# Nanobody substitutions against a Tsukamurella acyl carrier protein

The target was the acyl carrier protein from Tsukamurella.

Target sequence: MEESIREIVARHGRLTRAISEVAGGDDLYSLGLTSHAAVNVMLAIEDRFAIEFPDSDMSKNTFGTMDSIVATVHRLAG

Starting nanobody, numbered sequentially along the chain: QVQLQESGGGLVQAGGSLRLSCAASGNTSIIEVMGWYRQAPGKEREFVAAISRLGRTGYADSVKGRFTISRDNAKNTVYLQMNSLKPEDTAVYYCASGDGEYWGQGTQVTVSS

Folding the sequences together gives this model.
């Protein structure tokens, strides 16, 4: 699960650093994630895992770190 | 490889409507997210809207409520319905994959006052 999410973030997130250098707690917005790139990351995750982020999980905090993204996807996918 | 081709651009009066199409061909199964971007002269290219294969959508704040992105999976085509058009919407509109790897050649939209 986490490996697939990291691949999606690397592909869509437009980060300034290689995903292998991104720790789970690193602030993705400080690493170059824009609000529009976060939308593309969210949509790609929904497509890959066949899940839907509710409006309550669409906040900037959800996509703030790899750990928060992974935790949210794990909760939604069960 | 994937090819993207936009159509439907043109000249329209303010308050009017226009529908853009983006036909995708080639190995389209590798594209998770499709989107529309626009670039006005002297400005940076900006995000307009995106849609996943499952039909989930996202919009820039400047177009919410006026623009609707949709797709027809049987035709491998993505649409952008633009209503209540303003002169500020004048730009070249590009269809692109969400990862930025594939881009169409662009279609001009001009909104006259």
């Amino acid at each position: 699960m986490e490996e697939s999410i990291r691949e999606i973030v690397a592909r869509h997130g437009r980060l300034t650093r290689a995903i292998s250098e991104v720790a789970g707690g690193d602030d993705l917005y400080s690493l170059g994630l824009t609000s529009h790139a976060a939308v593309n990351v969210m949509l790609a995750i929904e497509d890959r895992f066949a899940i839907e982020f509710p409006d309550s999980d669409m906040s900037k905090n959800t996509f703030g770190t790899m750990d928060s993204i992974v935790a949210t996807v794990h909760r939604l996918a069960g | 490889q994937v090819q993207l081709q936009e159509s439907g651009g043109g000249l329209v009066q303010a308050g009017g409507s226009l529908r853009l199409s983006c036909a995708a061909s080639g190995n389209t199964s590798i594209i998770e997210v499709m989107g529309w971007y626009r670039q006005a002269p002297g400005k940076e290219r900006e995000f307009v809207a995106a849609i996943s294969r499952l039909g989930r959508t996202g919009y820039a704040d400047s177009v919410k409520g006026r623009f609707t992105i949709s797709r027809d999976n049987a035709k491998n085509t993505v649409y952008l319905q633009m209503n209540s058009l303003k002169p500020e919407d004048t730009a070249v509109y590009y269809c692109a994959s969400g990862d930025g790897e594939y881009w169409g050649q662009g279609t001009q939209v001009t909104v006259s006052s």

All structures and binding outcomes here were computed by a prediction model, and none was measured experimentally.

## Valine 33 to alanine, glycine 58 to serine, aspartate 99 to tyrosine

The first mutant altered each CDR. The starting design, which served as the reference, could not be placed reliably on the target, so the old residues had no assignable partners. The mutant ranked worse. Its own placement was also uncertain, leaving no contacts to explain the loss.

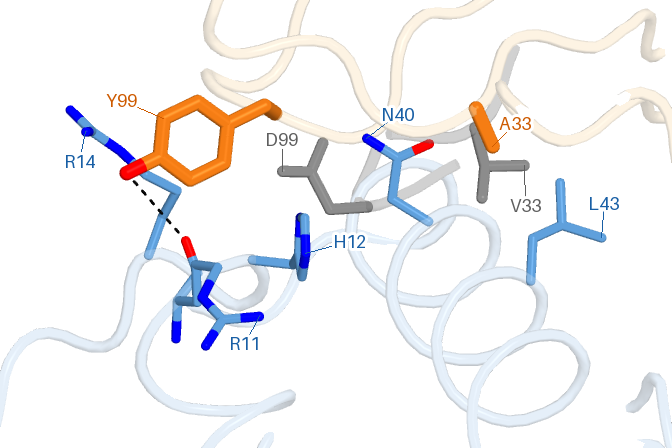
Aspartate 99 to tyrosine and valine 33 to alanine near target Arg11, His12, Asn40 and Leu43, with the old binder laid onto the new pose (old side chains gray, new orange, target blue). These views use one predicted model apiece and draw its polar contacts as dashes; only those that persist from model to model count as bonds in the text.

## Valine 33 to isoleucine, alanine 50 to methionine, glycine 98 to leucine

These substitutions added hydrophobic bulk to each CDR, at positions with no known partners. Predicted affinity was lower. The extra nonpolar surface did not produce a defined complex.

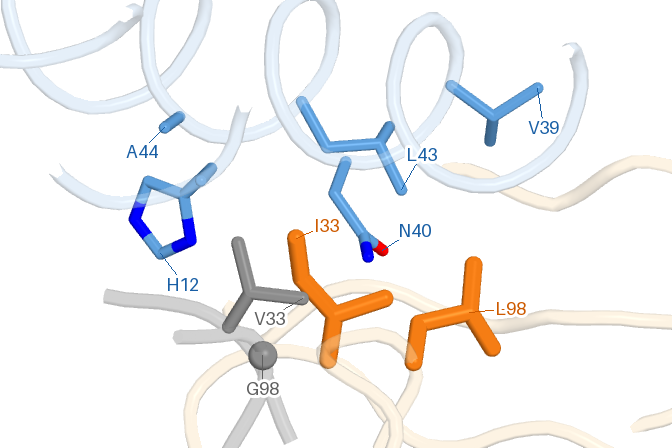
Valine 33 to isoleucine and glycine 98 to leucine, with target His12, Val39, Asn40 and Leu43.

## Isoleucine 31 to valine

This trimmed one carbon from a CDR1 side chain that had no established contact. Predicted binding was essentially unchanged, and the orientation remained unresolved.

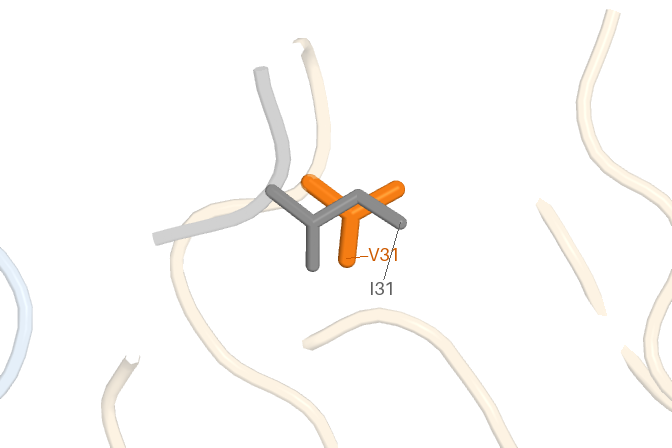
Isoleucine 31 to valine, with no target residue near enough to draw.

## Glycine 98 to proline

Gly98 in CDR3, likewise without an assigned partner, gave way to the most constrained residue. The mutant was inferior by the score and still lacked a dependable pose. Proline restricts the backbone and removes its amide hydrogen, either of which might have disfavored this loop.

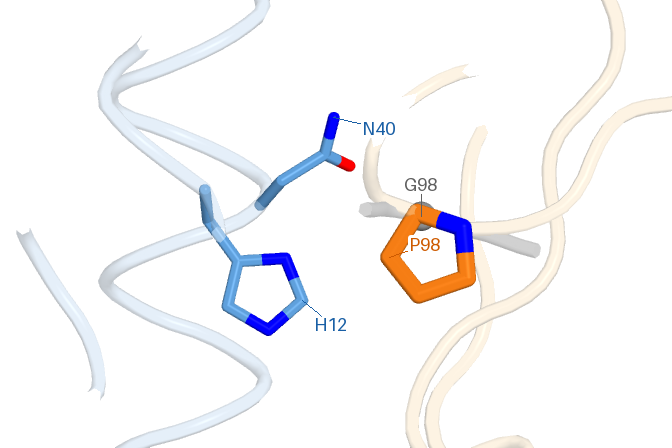
Glycine 98 to proline beside target His12 and Asn40.

## Valine 33 to glutamine, isoleucine 51 to tyrosine, arginine 56 to lysine

This mutant made CDR1 more polar, put an aromatic ring in CDR2 and kept the positive charge at 56. None of the old residues had a known contact. The combination was expected to hurt binding, and no trustworthy interface emerged to show why.

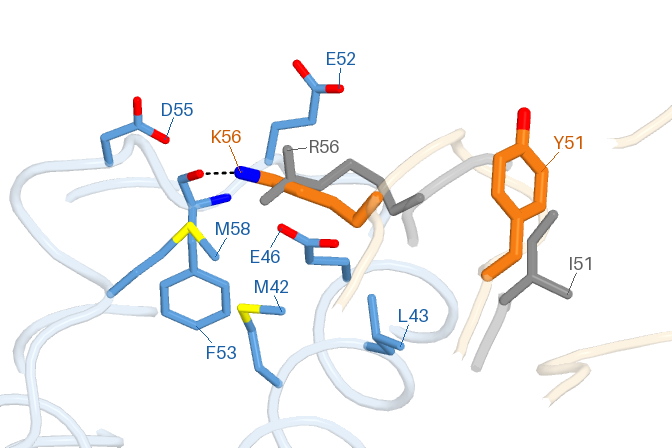
Arginine 56 to lysine and isoleucine 51 to tyrosine, with target Leu43, Glu46, Glu52 and Asp55.

## Valine 33 to isoleucine, arginine 56 to asparagine, glycine 58 to lysine

Here Val33 grew slightly and a positive charge in CDR2 moved from 56 to 58, again at positions without defined partners. Predicted binding was improved, and the mutant became the reference.

The nanobody now sat convincingly against a target helix. Its Ile33 rested on target Asn40 and Leu43, while its Asn56 lay against Glu46 and hydrogen bonded to Asp47. Binder Lys58 ran across target Met42, Leu43 and Met58 and formed a salt bridge with Glu46. Lysine plausibly suited this spot because its hydrocarbon stem can cover a greasy patch while its amine reaches an acid. Credit could not be apportioned, although Ile33 had not sufficed in different company.

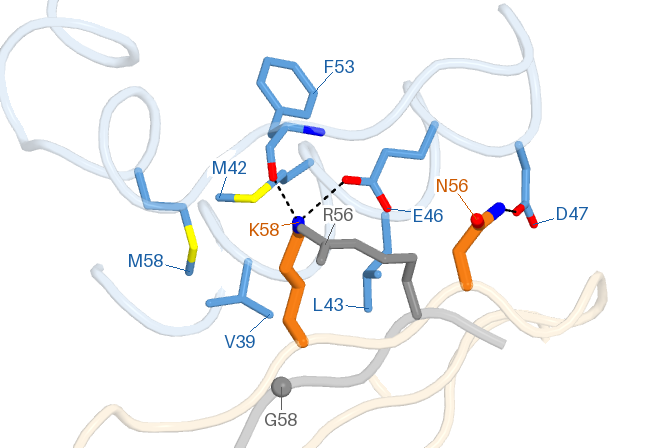
Arginine 56 to asparagine and glycine 58 to lysine, with target Met42, Leu43, Glu46, Asp47 and Met58.

## Isoleucine 33 to tyrosine, leucine 54 to lysine, lysine 58 to tyrosine

In the reference, Ile33 contacted target Asn40 and Leu43, Leu54 leaned on target Asp47, and Lys58 joined the hydrophobic patch to Glu46. Predicted affinity was far lower, and the defined pose vanished. Tyrosine at 58 could not keep the salt bridge, and a ring at 33 may have crowded the helix, but neither effect was isolated.

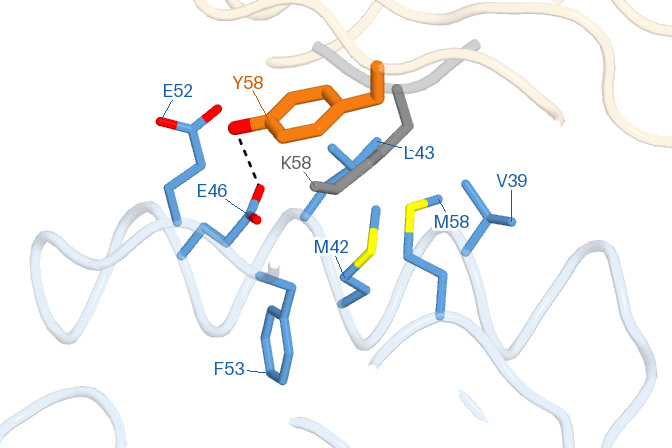
Lysine 58 to tyrosine among target Met42, Leu43, Glu46 and Met58.

## Glutamate 32 to aspartate, threonine 57 to lysine, glycine 100 to phenylalanine, glutamate 101 to leucine

Binder Glu32 had formed a salt bridge with target Arg11 and a hydrogen bond with His12. Thr57 only grazed target Leu43, and Gly100 and Glu101 in CDR3 had no persistent partners. The mutant ranked better, and all four substitutions were carried forward.

Phe100 now lay against target Arg14, in a loop, and the helical His36 and Ala37. Asp32 kept the salt bridge but not the hydrogen bond, Lys57 remained marginal, and Leu101 stayed unengaged. Elsewhere, the backbone of binder Ile30 bonded to target Arg11, framework Phe47 gained a backbone hydrogen bond to target His36, and Ile33 reached target Ala44, while Asp99 lost its bond to target His12. The new aromatic surface was the likeliest contributor, though it was not tested alone.

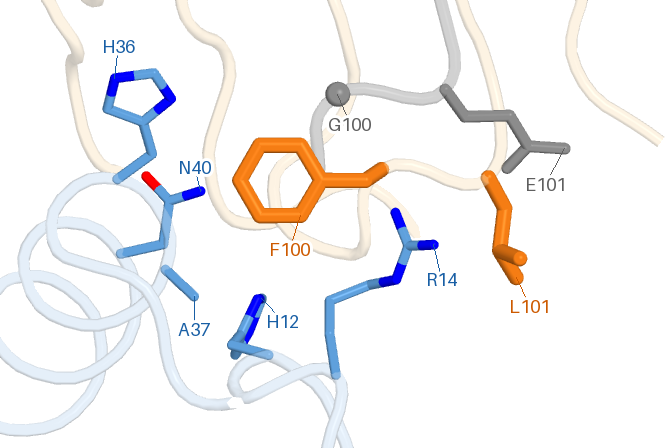
Glycine 100 to phenylalanine and glutamate 101 to leucine, with target Arg14, His36 and Ala37.

## Isoleucine 30 to serine

Ile30 in CDR1 met target Arg11 through a backbone hydrogen bond. With serine, predicted affinity hardly moved, and the reference was kept. Ser30 made no lasting contact, suggesting that this bond was dispensable.

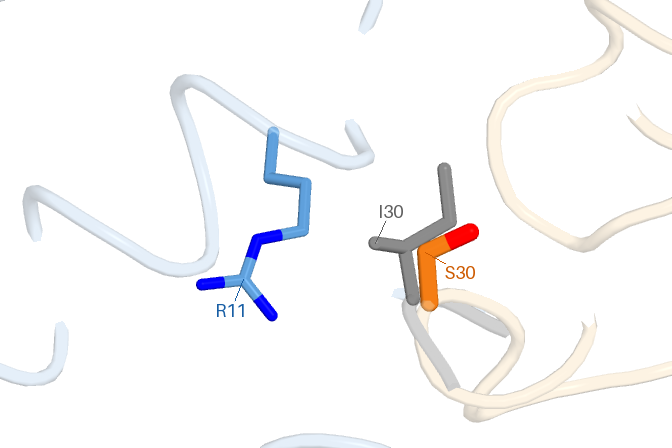
Isoleucine 30 to serine near target Arg11.

## Arginine 53 to threonine, asparagine 56 to aspartate, aspartate 99 to leucine

The backbone of binder Arg53 and the residue at 56 both hydrogen bonded to target Asp47, while Asp99 brushed target Arg11, His12 and Arg14. Predicted binding was sharply reduced, and the complex lost definition. Aspartate at 56 would put negative charge beside target Glu46 and Asp47, and leucine at 99 would face polar neighbors. Either could have contributed.

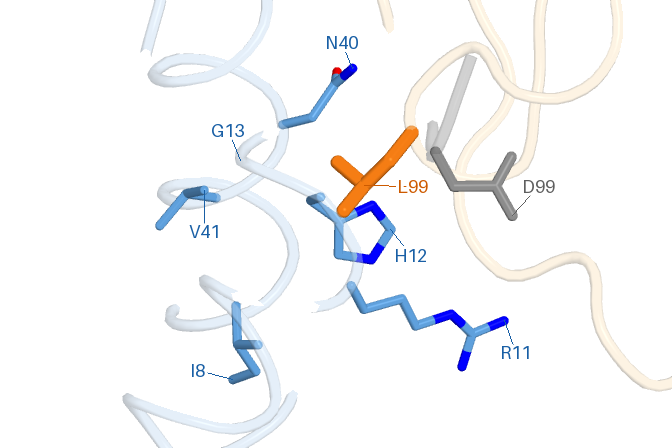
Aspartate 99 to leucine near target Arg11, His12 and Asn40, with the mutant laid onto the earlier design's pose.

## Aspartate 32 to histidine, lysine 58 to alanine, glycine 98 to proline, phenylalanine 100 to tyrosine

Asp32 paired with target Arg11, and Lys58 with Glu46 and the hydrophobic patch, including Val39. The Gly98 backbone bonded to target His12 and Asn40, and Phe100 covered Arg14, His36 and Ala37. This mutant ranked worse.

A pose survived, but both salt bridges went: His32 only skimmed target Arg11, and Ala58 reached only Leu43. Pro98 retained just a light touch on target Asn40, and binder Phe47 and Arg53 lost their backbone bonds. Tyr100 stayed against target Arg14 and His36 and bonded to the Ala37 backbone, which apparently could not offset the losses.

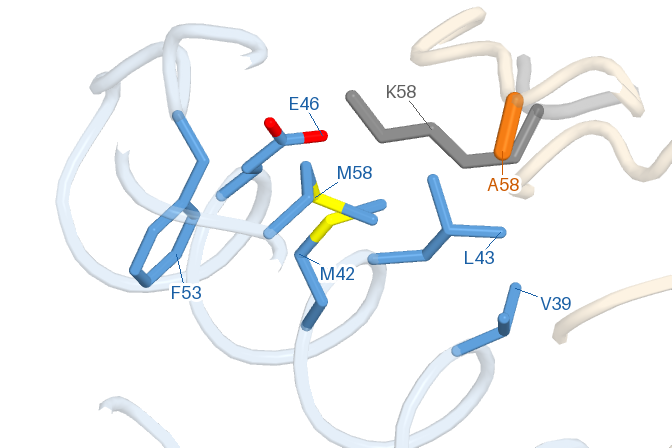
Lysine 58 to alanine, with target Val39, Met42, Leu43, Glu46 and Met58.

## Arginine 53 to isoleucine, asparagine 56 to threonine, aspartate 99 to isoleucine

Beta-branched residues replaced Arg53 and Asn56, both bonded to target Asp47, and Asp99, which lay loosely by the target's Arg11, His12 and Arg14. The mutant was far inferior by the score and could not be placed with confidence. Threonine may have been too short to stand in for Asn56, and isoleucine was again a nonpolar choice for a polar site at 99.

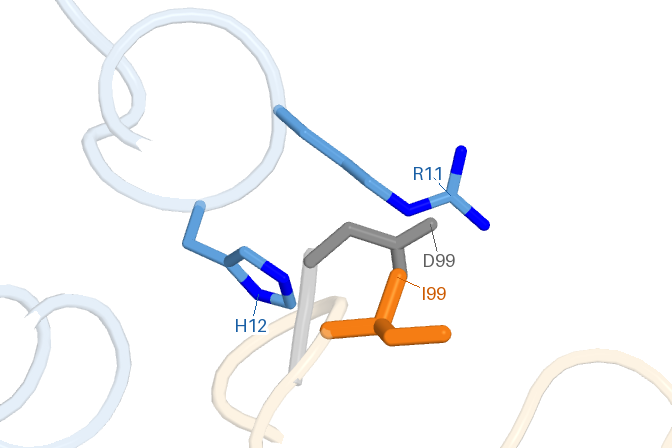
Aspartate 99 to isoleucine beside target Arg11 and His12.

## Arginine 53 to glycine

This removed the whole side chain from a CDR2 residue whose backbone bonded to target Asp47. Predicted binding was about the same, and the reference stood. Gly53 kept the bond, although binder Asp32 lost its salt bridge to target Arg11. Neither that bridge nor the Arg53 side chain seemed essential, which shifted suspicion for the earlier losses toward 56 and 99.

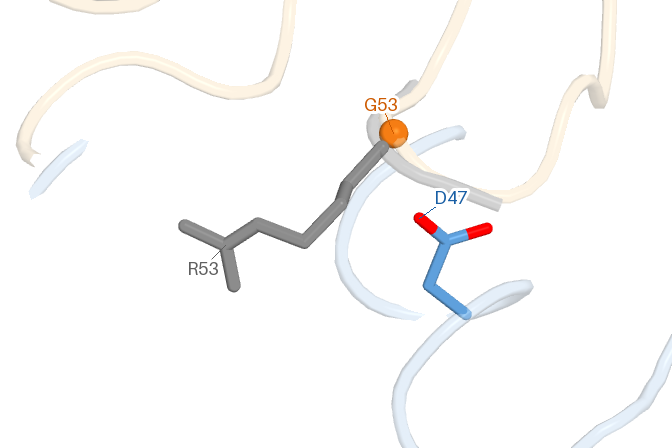
Arginine 53 to glycine next to target Asp47.

## Serine 52 to histidine, asparagine 56 to serine, lysine 57 to histidine, glycine 98 to arginine

Ser52 and Asn56 each hydrogen bonded to target Asp47, Lys57 was at the fringe of target Leu43, and the Gly98 backbone engaged target His12 and Asn40. The set was expected to hurt binding badly, and no reliable orientation remained. Enlarging 52 while shortening 56 probably disrupted the bonds around Asp47, and Arg98 brought positive charge toward a basic part of the target.

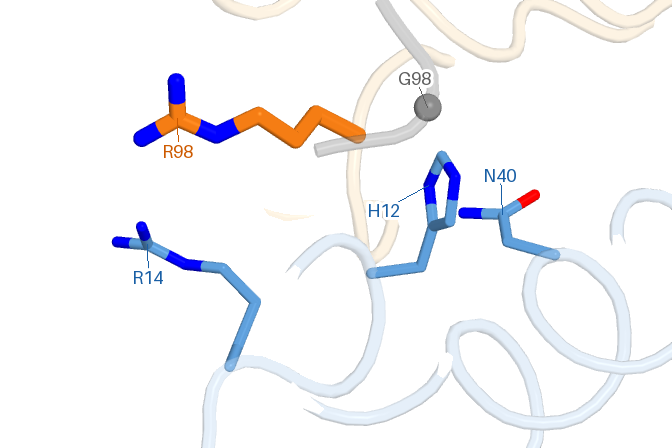
Glycine 98 to arginine, with target His12, Arg14 and Asn40.

## Aspartate 32 to leucine, leucine 54 to phenylalanine, glycine 98 to arginine, aspartate 99 to glutamate

Asp32 paired with target Arg11, and Leu54 both lay against target Asp47 and bonded to it through the backbone. Gly98 and Asp99 occupied the region by target His12. Predicted affinity was much lower, with the placement again uncertain. Arg98 was common to this mutant and the last, but added bulk at 54 or 99 could equally have mattered.

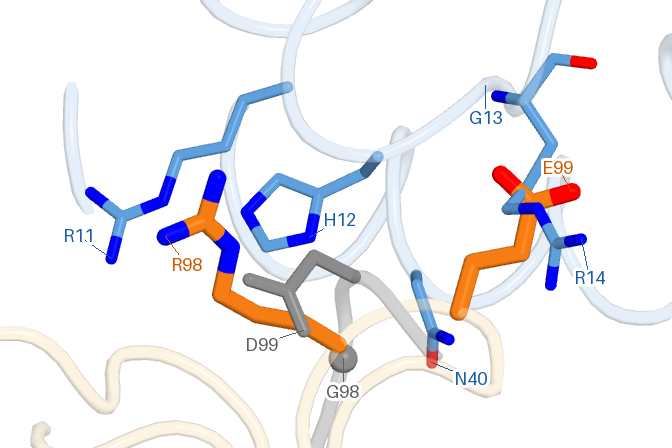
Aspartate 99 to glutamate and glycine 98 to arginine near target Arg11, His12, Arg14 and Asn40, with the mutant laid onto the earlier design's pose.

## Lysine 57 to arginine

Lys57 in CDR2 made only glancing contact with target Leu43. The exchange ranked level with the reference and was not kept. Arg57 was just as peripheral, so the shape of this basic side chain probably mattered little.

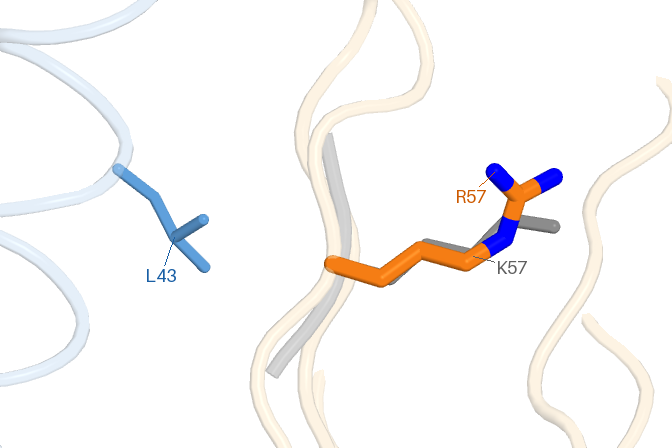
Lysine 57 to arginine near target Leu43.

## Glycine 98 to asparagine

Gly98 had been hydrogen bonding through its backbone to target His12 and Asn40. With asparagine, predicted affinity was far higher, and this mutant became the reference.

Asn98 itself had no stable target contact. Instead, neighboring Asp99 settled against target His12 and regained its hydrogen bond there. Binder Ile30 and Asp32 let go of target Arg11, Ile33 left target Ala44, and Asp32 ended up near the like-charged target Asp47. These contacts did not readily explain so large a gain. Asparagine tolerates backbone angles otherwise typical of glycine, so it may have favored a loop shape that presented Asp99 well, which proline, leucine and arginine might not have allowed.

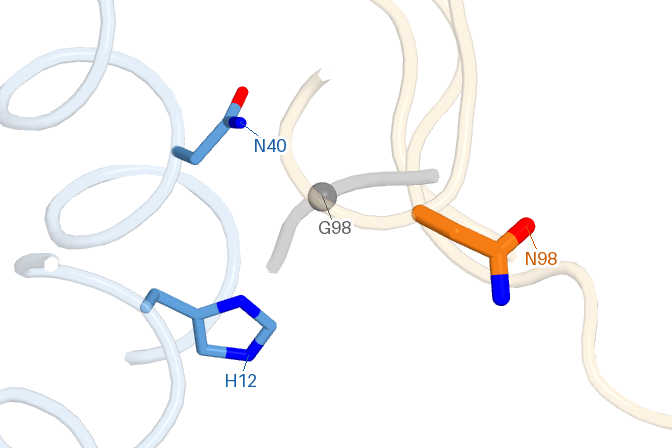
Glycine 98 to asparagine, with target His12 and Asn40.

## Isoleucine 33 to tryptophan, isoleucine 51 to serine, lysine 57 to threonine, aspartate 99 to valine

Ile33 sat on target Asn40 and Leu43, Ile51 and Lys57 lightly touched Leu43, and Asp99 hydrogen bonded to target His12 and Asn40. The mutant ranked far worse and had no well-defined pose. Valine could not reproduce the aspartate's hydrogen bonds, and tryptophan may have been too large against the helix, though their effects could not be separated.

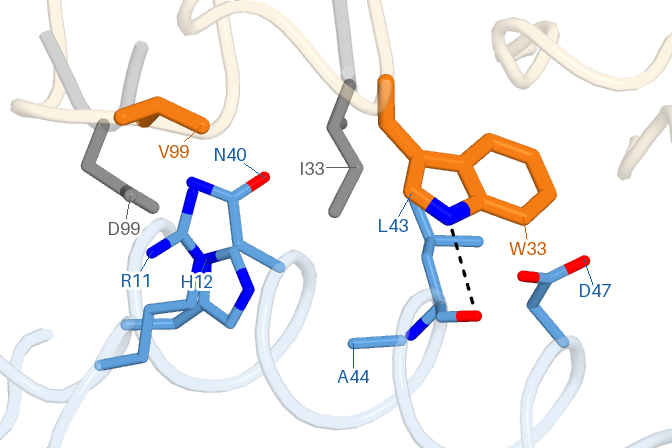
Aspartate 99 to valine and isoleucine 33 to tryptophan, with target His12, Asn40, Leu43 and Ala44.

## The final design and what the target favors

The best design was the glycine 98 to asparagine mutant, which also carried Asp32, Ile33, Asn56, Lys57, Lys58, Phe100 and Leu101. It ranked far better than the start, with a confidently predicted interface.

Final sequence: QVQLQESGGGLVQAGGSLRLSCAASGNTSIIDIMGWYRQAPGKEREFVAAISRLGNKKYADSVKGRFTISRDNAKNTVYLQMNSLKPEDTAVYYCASNDFLYWGQGTQVTVSS

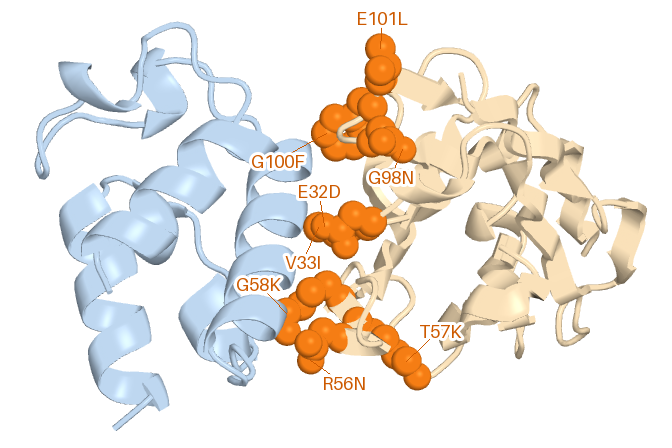
The final complex, with the target pale blue, the binder pale orange and side chains that differ from the start as orange spheres.

The predictions favored a binder that followed the target helix from His36 to Asp47. At its acidic end, they favored small neutral hydrogen bonders, Ser52 and Asn56, for target Asp47, with Leu54 alongside. Position 58 suited a long, positive side chain: lysine covered target Val39, Met42, Leu43 and Met58, paired with Glu46 and bonded to the backbone of target Phe53. Position 33 suited a medium aliphatic residue over target Asn40 and Leu43.

In CDR3, the favored arrangement was asparagine at 98, the only gain traced to a single substitution, then aspartate at 99 for target His12 and Asn40, and an aromatic ring at 100 for target Arg14, His36 and Ala37. The framework contributed too, with Tyr37 and Phe47 at target His36 and Lys64 pairing with target Asp55.

Positions 30, 53 and 57 tolerated the single substitutions tried. The predictions disfavored proline at 98 and, on the weaker evidence of combined substitutions, large aromatics at 33, an acid at 56, loss of Lys58, arginine at 98 and hydrophobic residues at 99.